The surface at issue is a shallow, mixed patch on a small helical protein. A short strand at the target's N-terminus supplies nonpolar side chains and exposed backbone. Nearby helices add a tyrosine, an alanine and a cysteine, and a cluster of basic residues lies to one side. The target is an HTH cro/C1-type domain-containing protein from Aureimonas; domains of this type commonly bind DNA.

Target sequence: MIGVAMSAFGKRLRDLRKRAGLGQAEVALRLGVSTAHLYALECDRSPATVATLQGLVAVIPMTPTERAELTDAWSTENRRFRVDIEDAASRRVVARLVVGLGDLTDDDLTAISDVLDRRAA

Starting binder, a 68-residue miniprotein: NEIELTAKELFNLLGISEEEMEKIWAKADNPGTPVGKEFEALFDKLDDDEISEEEFFKKMIEAHKKYQ

Co-folded model of the target and the binder:
Amino acid sequence: MIGVAMSAFGKRLRDLRKRAGLGQAEVALRLGVSTAHLYALECDRSPATVATLQGLVAVIPMTPTERAELTDAWSTENRRFRVDIEDAASRRVVARLVVGLGDLTDDDLTAISDVLDRRAA
Amino acid sequence: NEIELTAKELFNLLGISEEEMEKIWAKADNPGTPVGKEFEALFDKLDDDEISEEEFFKKMIEAHKKYQ
């Protein structure tokens, strides 16, 4: 039997899309990408950019827990990424986080995650 | 899992050139056409686990040739 090796991110994405009752062509259209590109994100281990991840979260209905799980799966495969941050206040916060990453304790990371999860609810 | 392939590799195994593969995917982006509607039905069957990935691509190729 010939099969496809799906990543944790790809499996989660497919499951969320199916649960929302959305076909691949519909999600691709909403996201502004080809159907081939969406299939590759789910099944061919194609890396998702931050913009693509943000778009997926915006166009597929999901709970805050599901959003966090998809983002976590994405993070295990994407150690380096680029973000465009237009809002100046947001840029300042992200820049401080980046500079201070090595100083954060596990408790600090949990507190930050809790804030983000509350906003997604 | 006996063999794990990308979509491109599976098309190649099934005898479809990269150029023809691009034509198939372009038709998949047009769900309003007769072949696009057949592709939508195949995606639905794949989502419902009614067909395998290999059978899915074989049927996409069949539909593509039918509407050339």
């Amino acid at each position: 039997m010939i099969g496809v090796a799906m990543s944790a991110f790809g499996k989660r994405l497919r499951d969320l899309r199916k649960r929302a009752g959305l076909g691949q062509a519909e999600v691709a259209l909403r996201l502004g990408v080809s159907t081939a590109h969406l299939y590759a994100l789910e099944c061919d281990r194609s890396p998702a950019t931050v913009a693509t991840l943000q778009g997926l979260v915006a166009v597929i209905p999901m709970t805050p827990t599901e959003r966090a799980e998809l983002t976590d799966a994405w993070s295990t495969e994407n150690r380096r990424f680029r973000v465009d941050i237009e809002d100046a206040a947001s840029r300042r916060v992200v820049a401080r986080l980046v500079v201070g990453l090595g100083d954060l304790t596990d408790d600090d990371l949990t507190a930050i995650s809790d804030v983000l999860d509350r906003r997604a609810a | 899992n006996e063999i794990e392939l990308t979509a491109k590799e599976l098309f190649n195994l099934l005898g479809i050139s990269e150029e023809e593969m691009e034509k198939i995917w372009a038709k998949a982006d047009n769900p309003g056409t007769p072949v696009g509607k057949e592709f939508e039905a195949l995606f639905d069957k794949l989502d419902d686990d009614e067909i395998s990935e290999e059978e899915f691509f074989k049927k996409m190729i069949e539909a593509h040739k039918k509407y050339q």

On the target, the strand runs from Met1 to Val4. The helical part includes Thr35, Ala36, Tyr39 and Cys43, and the basic cluster is Arg14, Arg17 and Lys18. Every structure and every effect on binding described here was computed; no binder was made or tested in the laboratory. Each design altered the working design, meaning the best one so far.

## A7V/E54L

These substitutions fell on helix 1 (Ala7) and helix 4 (Glu54) of the binder. The starting design had no reliable predicted pose, so the contacts of the old residues could not be stated.

Relative to the starting design, A7V/E54L probably bound much better, and it became the working design. In the new model, Val7 lay against target Cys43 and Arg45, while Leu54 only just reached target Ile2. Both changes added nonpolar surface, which may have helped, but the pair was not separated.

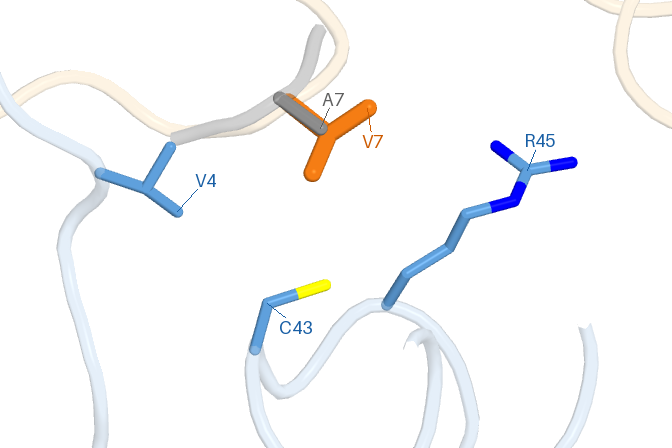
Close-up of A7V, with the old side chain in gray, the new one in orange and target residues Val4, Cys43 and Arg45 in blue; the old binder is laid onto the new pose. Here and below, any dashes link polar atoms that lie close in one sampled model; the text counts only contacts that most of the models share.

## V7A/E40W

Val7 touched target Cys43 and Arg45. Glu40, on helix 3, hydrogen-bonded to target Thr35.

Swapped into the working design, the V7A/E40W change was predicted to impair binding to the target severely, and it was set aside. Ala7 now met target Tyr39, and its backbone hydrogen-bonded to target Asp44. Trp40 lay against target Ala25 and Glu26. Asn1 and Glu4 gained contacts with the target strand, but Leu46 lost Tyr39. Tryptophan could not replace the carboxylate's bond to Thr35, a likely part of the cost.

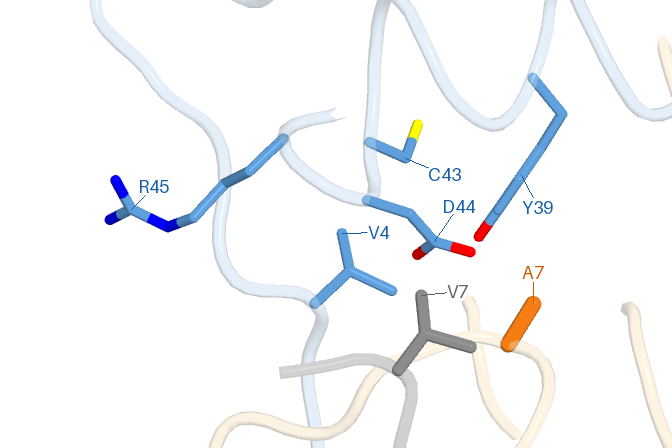
Close-up of V7A with target residues Val4, Tyr39, Cys43, Asp44 and Arg45.

## W25F/E53D

Trp25, on helix 2, packed against target Ala36, Tyr39 and Arg45. Glu53, on helix 4, lay on target Val4, formed a salt bridge with Arg14 and hydrogen-bonded to Tyr39.

W25F/E53D was predicted to weaken binding to the target greatly, so the working design stood. Phe25 kept Ala36 and Tyr39 but lost Arg45. Asp53 kept all three of the glutamate's partners, and Leu54 settled more firmly on Ile2. Phenylalanine offers less aromatic surface than tryptophan, but that single lost contact hardly accounts for so large a fall.

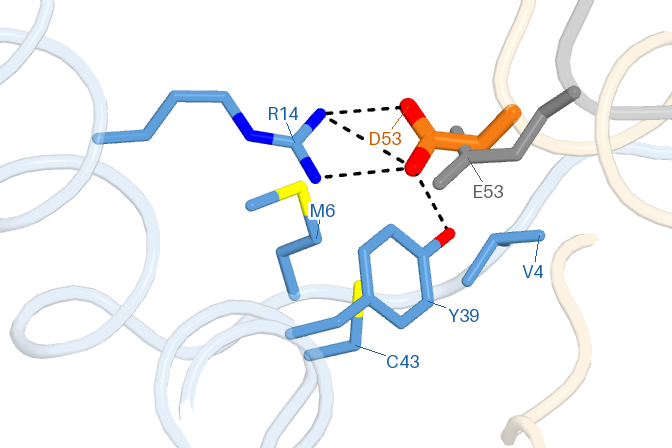
Close-up of E53D with target residues Val4, Met6, Arg14, Tyr39 and Cys43.

## E4H/L10Y

Glu4, on the binder's strand, packed against target Ala5. Leu10, on helix 1, made slight contact with target Ile2 and Val4.

The E4H/L10Y variant was dropped; it was predicted to bind the target much worse. His4 still rested on Ala5, and Tyr10 packed more fully on Ile2. The modelled contacts therefore do not explain the loss, and nothing shows which substitution was responsible.

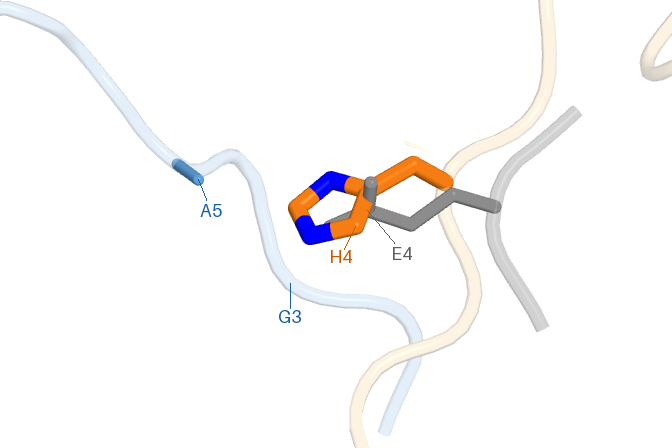
Close-up of E4H with target residues Gly3 and Ala5, the old binder laid onto the new pose.

## D47Q

Asp47, on helix 3, formed a salt bridge with target Arg17, and its side chain hydrogen-bonded to the backbone of target Gln24. Its own backbone hydrogen-bonded to target Lys18.

Relative to the working design, D47Q probably bound much worse, and it was not kept. No reliable pose was predicted, so its new contacts are unknown. Glutamine is similar in polarity but carries no charge, so it could not form the salt bridge with Arg17. As the only substitution made, it points to the acid itself as important.

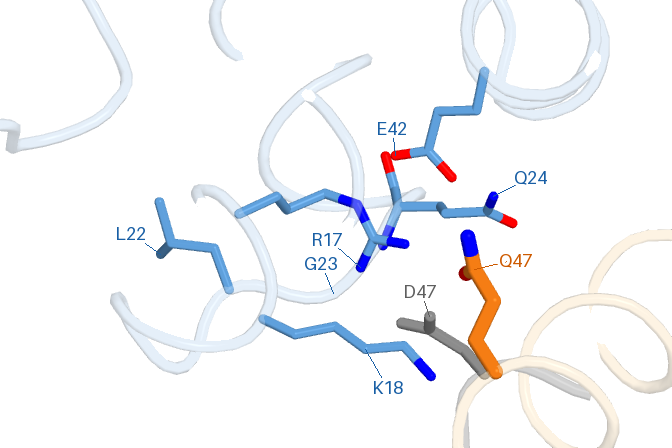
Close-up of D47Q with target residues Arg17, Lys18, Leu22, Gly23, Gln24 and Glu42, the variant laid onto the earlier design's pose.

## D29N

Asp29, on helix 2, hydrogen-bonded to target Ser34.

Swapped into the working design, the D29N change was predicted to improve binding to the target, and it was carried forward. Asn29 kept the bond to Ser34. Elsewhere, Asp47 gained packing on Gln24, Trp25 lost Ala36, and Glu53 exchanged its bond to Tyr39 for one to the backbone of Val4. An amide can hydrogen-bond to a hydroxyl without carrying a charge, which may be the advantage here.

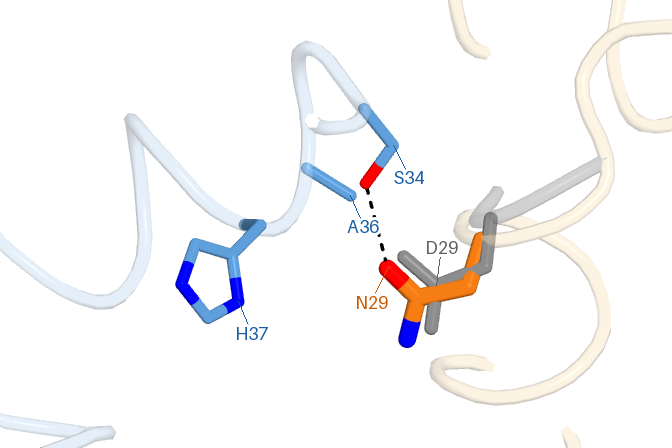
Close-up of D29N with target residues Ser34, Ala36 and His37.

## E22A/F57W

Glu22, on helix 2, formed a salt bridge with target Arg45. Phe57, on helix 4, packed on target Val4 and Tyr39.

E22A/F57W was predicted to weaken binding to the target, and the working design was unchanged. Ala22 had no lasting contact. Trp57 stayed on Tyr39 and added a hydrogen bond to it, but left Val4. Trp25 regained Ala36, while Glu53 lost its bond to the Val4 backbone. Alanine cannot pair with Arg45, which may have contributed; the two substitutions were not tested apart.

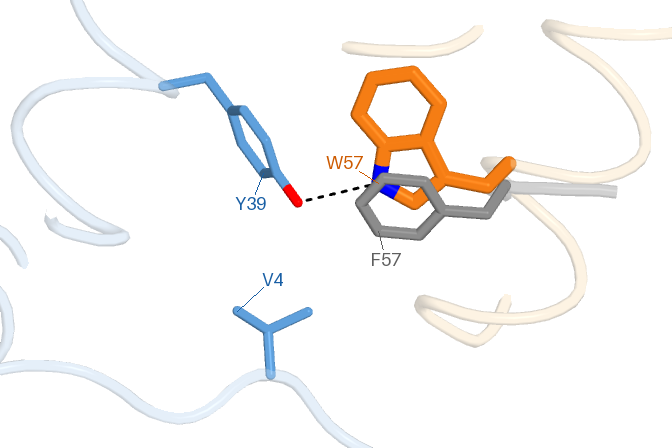
Close-up of F57W with target residues Val4 and Tyr39.

## D44N/E53Q

The binder's Asp44, on helix 3, made only slight contact with target Ala25. Glu53 packed on target Val4 and hydrogen-bonded to its backbone.

The D44N/E53Q variant was kept as the new working design; it was predicted to bind the target better. Asn44 touched Ala25 as lightly as before. Gln53 stayed on Val4 and now hydrogen-bonded to Tyr39. Val7 reached target Asp44, Trp25 regained Ala36, and Asp49 formed a salt bridge with Lys18. In exchange, Glu22 and Trp25 lost Arg45, and Phe57 lost Val4. A neutral amide may suit the tyrosine hydroxyl, but the gain belongs to the pair.

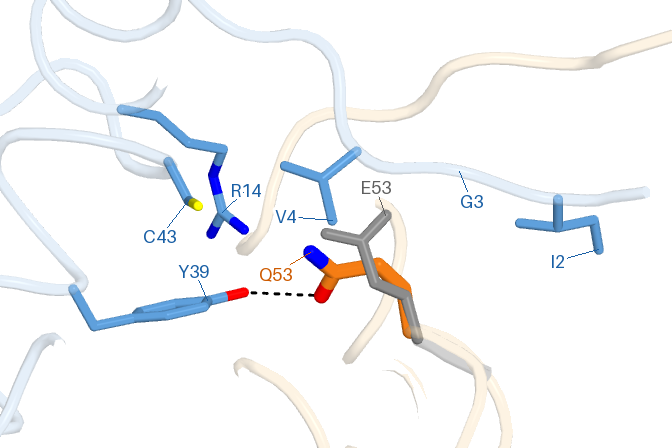
Close-up of E53Q with target residues Ile2, Gly3, Val4, Arg14, Tyr39 and Cys43.

## N1S

Asn1, in the loop that begins the binder, only grazed target Met1.

Relative to the working design, N1S probably bound about the same, and it was not adopted. Ser1 hydrogen-bonded to the backbone of target Gly3. One polar contact at the chain's end seems to have added little.

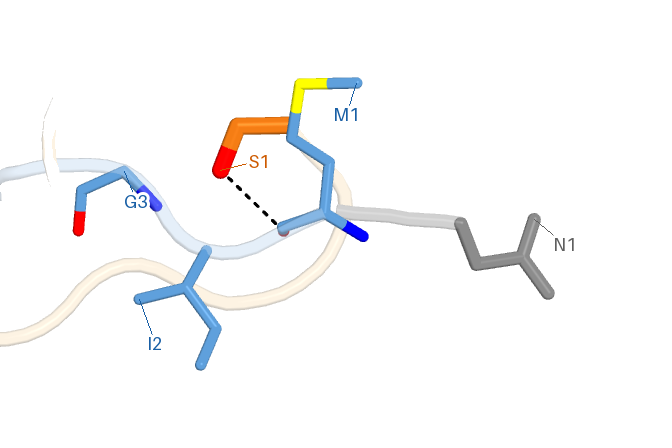
Close-up of N1S with target residues Met1, Ile2 and Gly3, the old binder laid onto the new pose.

## N1S/Q53D

Asn1 again grazed target Met1. Gln53 packed on Val4 and hydrogen-bonded to Tyr39.

Swapped into the working design, the N1S/Q53D change was predicted to leave binding to the target about the same, and it was not carried forward. Ser1 merely grazed Met1. Asp53 packed on Gly3 and Val4 and hydrogen-bonded to the Val4 backbone, giving up Tyr39. Glu22 and Trp25 regained Arg45, while Val7 lost Asp44. These exchanges may have roughly balanced.

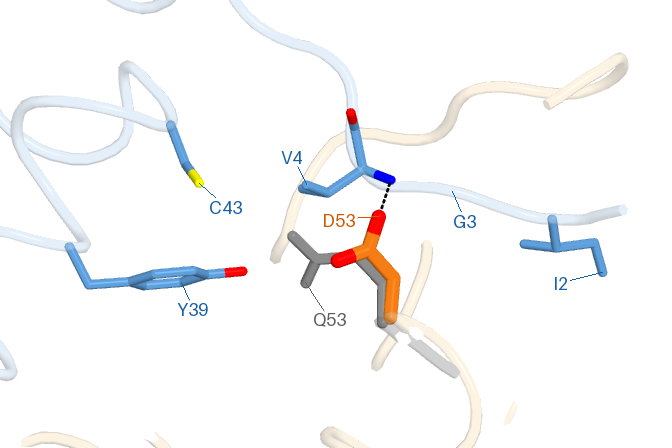
Close-up of Q53D with target residues Ile2, Gly3, Val4, Tyr39 and Cys43.

## N29H/Q53D

Asn29 hydrogen-bonded to target Ser34. Gln53 held Val4 and Tyr39 as before.

N29H/Q53D was predicted to leave binding to the target about unchanged, and the working design stayed in place. His29 kept the bond to Ser34 and also packed on Ala36 and His37. Asp53 again lay on Gly3 and Val4, bonded to the Val4 backbone. Histidine can also hydrogen-bond to a serine, which may be why it was tolerated; its additional packing brought no clear predicted benefit.

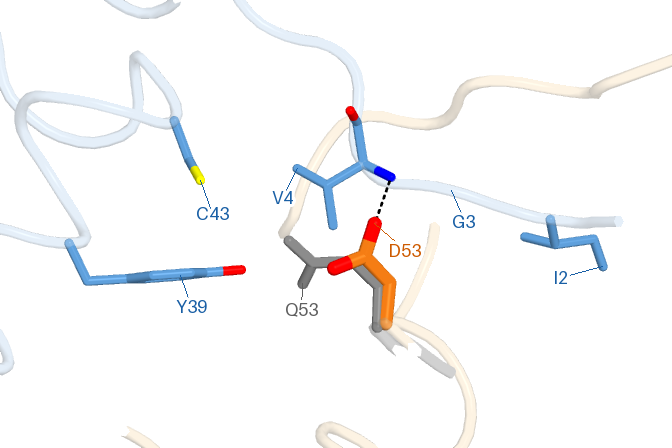
Close-up of Q53D, from the design that also carried N29H, with target residues Ile2, Gly3, Val4, Tyr39 and Cys43.

## L13Y

Leu13, on helix 1, made only passing contact with target Ile2.

The L13Y variant brought no clear gain or loss in predicted binding, and it was not adopted. Tyr13 packed more fully on Ile2. Its larger aromatic surface may have been offset by its added polarity.

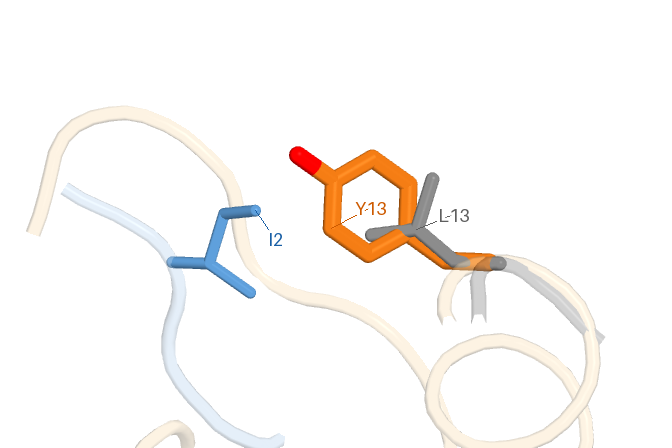
Close-up of L13Y with target residue Ile2.

## F43L/Q53D

Phe43, on helix 3, packed against target Thr35, Ala36 and Tyr39. Gln53 packed on Val4 and hydrogen-bonded to Tyr39.

Relative to the working design, F43L/Q53D probably bound much worse, and it was rejected. Leu43 lost Ala36. Asp53 kept Val4 and Tyr39 and added a salt bridge with Arg14. Val7 moved from Asp44 to Cys43, Glu22 and Trp25 regained Arg45, and Glu40 lost its bond to Thr35. Because Q53D had twice been part of near-neutral pairs, the loss of the aromatic ring at position 43 is the likelier cause, though it was not isolated.

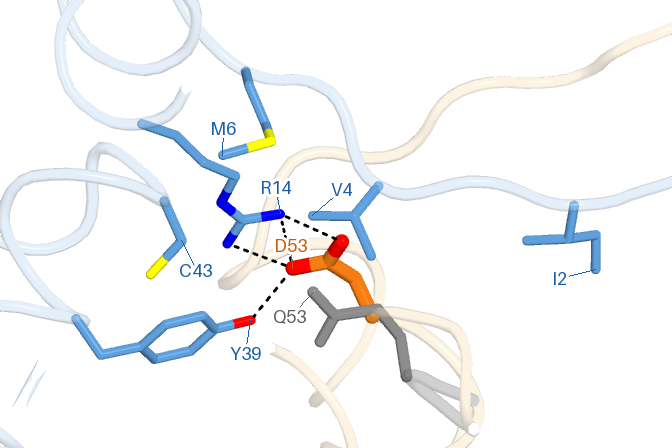
Close-up of Q53D, from the design that also carried F43L, with target residues Ile2, Val4, Met6, Arg14, Tyr39 and Cys43.

## F43H

Phe43 again packed on target Thr35, Ala36 and Tyr39; this time it was the only residue replaced.

Swapped into the working design, the F43H change was predicted to impair binding to the target severely, and it was not kept. His43 still touched all three residues, but Val7 lost Asp44, Trp25 lost Ala36 and Asp49 lost Lys18. Histidine is aromatic but more polar than phenylalanine, which may suit this largely nonpolar contact poorly.

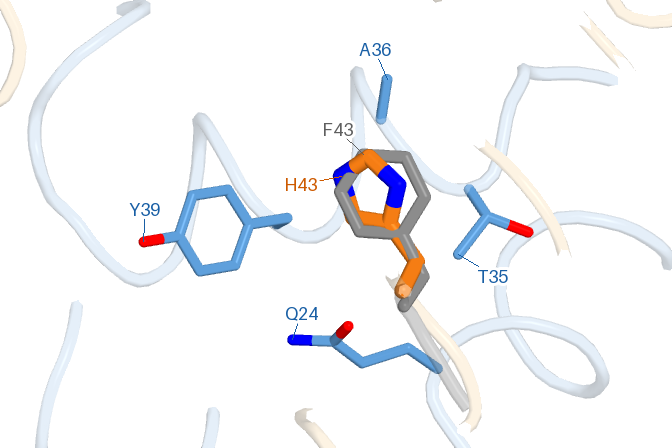
Close-up of F43H with target residues Gln24, Thr35, Ala36 and Tyr39.

## E2K/F56Y

Glu2, on the binder's strand, grazed target Met1. Phe56, on helix 4, packed on target Tyr39.

E2K/F56Y was predicted to weaken binding to the target greatly, and the working design was retained. No reliable pose emerged, so the new contacts cannot be described. One substitution reversed a charge and the other added a hydroxyl to a packed ring; either might have done harm.

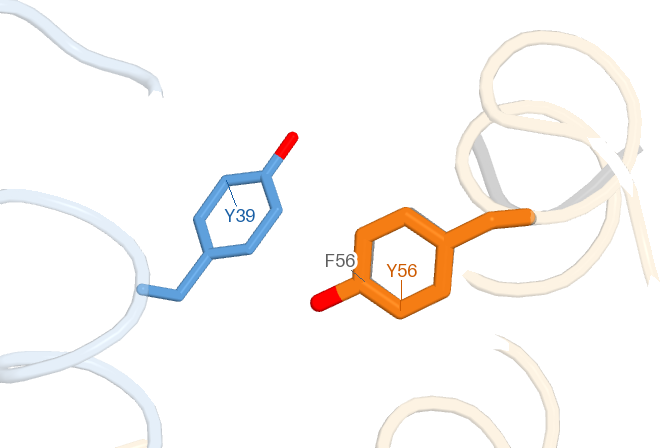
Close-up of F56Y with target residue Tyr39, the variant laid onto the earlier design's pose.

## V7A/F57H

Val7 packed on target Asp44, and Phe57 on target Tyr39.

The V7A/F57H variant was dropped; it was predicted to bind the target worse. Ala7 still touched Asp44 and added a backbone hydrogen bond to it, but His57 only skimmed Tyr39. The salt bridge to Lys18 passed from Asp49 to Asp47. Less nonpolar surface at both positions may explain the decline.

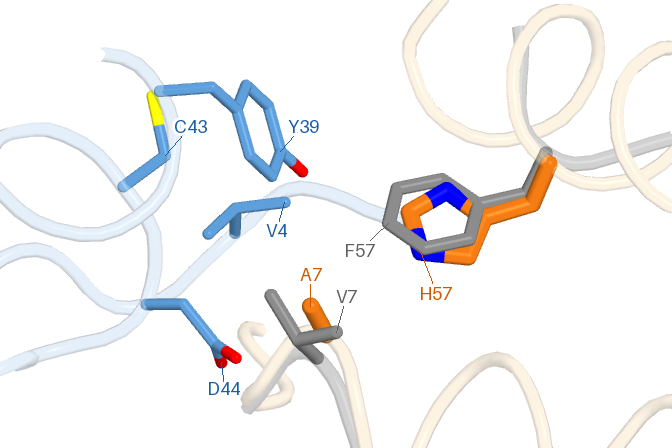
Close-up of V7A and F57H with target residues Val4, Tyr39, Cys43 and Asp44.

## The best design

The best design overall was the one that introduced D44N/E53Q. It carried A7V, D29N, D44N, E53Q and E54L, was predicted to bind far better than the starting design, and had a confident modelled interface.

Final binder sequence: NEIELTVKELFNLLGISEEEMEKIWAKANNPGTPVGKEFEALFNKLDDDEISQLEFFKKMIEAHKKYQ

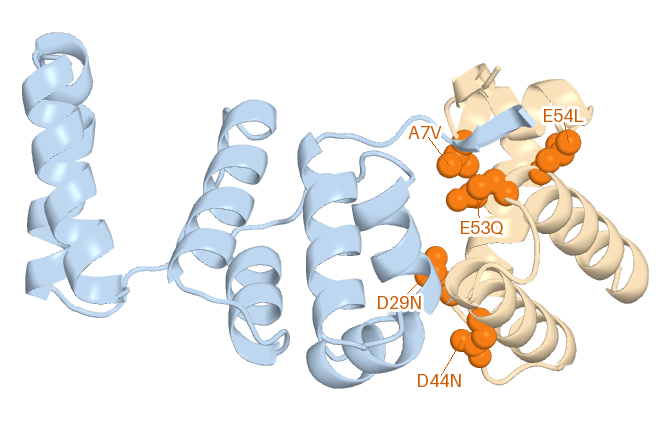
The whole final complex, with the target in pale blue, the binder in pale orange and the side chains that differ from the start as orange spheres.

## What this target wants from a binder

The predictions favor an acid at position 47, facing the target's Arg14, Arg17 and Lys18. Neutral glutamine alone was predicted to be very costly there.

They also favor a nonpolar aromatic group around target Tyr39. Phe43 is the best supported: histidine alone, and leucine in a pair, were both predicted to be much worse. Trp25, Phe56 and Phe57 appear to serve the same surface, but their replacements were tested only in pairs. Valine at position 7 looks preferable to alanine, with the same reservation.

Polar positions were more forgiving. Asparagine at 29 was predicted to be better than aspartate and kept the bond to Ser34; histidine, in a pair, was about equal. At 53, glutamine and aspartate both seemed workable beside Val4 and Tyr39. Positions 1 and 13, at the margin, tolerated change without clear benefit. In the final model, the backbones of Ile3 and Leu5 hydrogen-bond with the target's N-terminal strand, a pairing worth preserving although neither residue was varied.

The changes to avoid are neutralizing Asp47 and making Phe43 more polar or non-aromatic. Added contacts are not a reliable guide by themselves: several designs gained them and were still predicted to bind no better, or worse.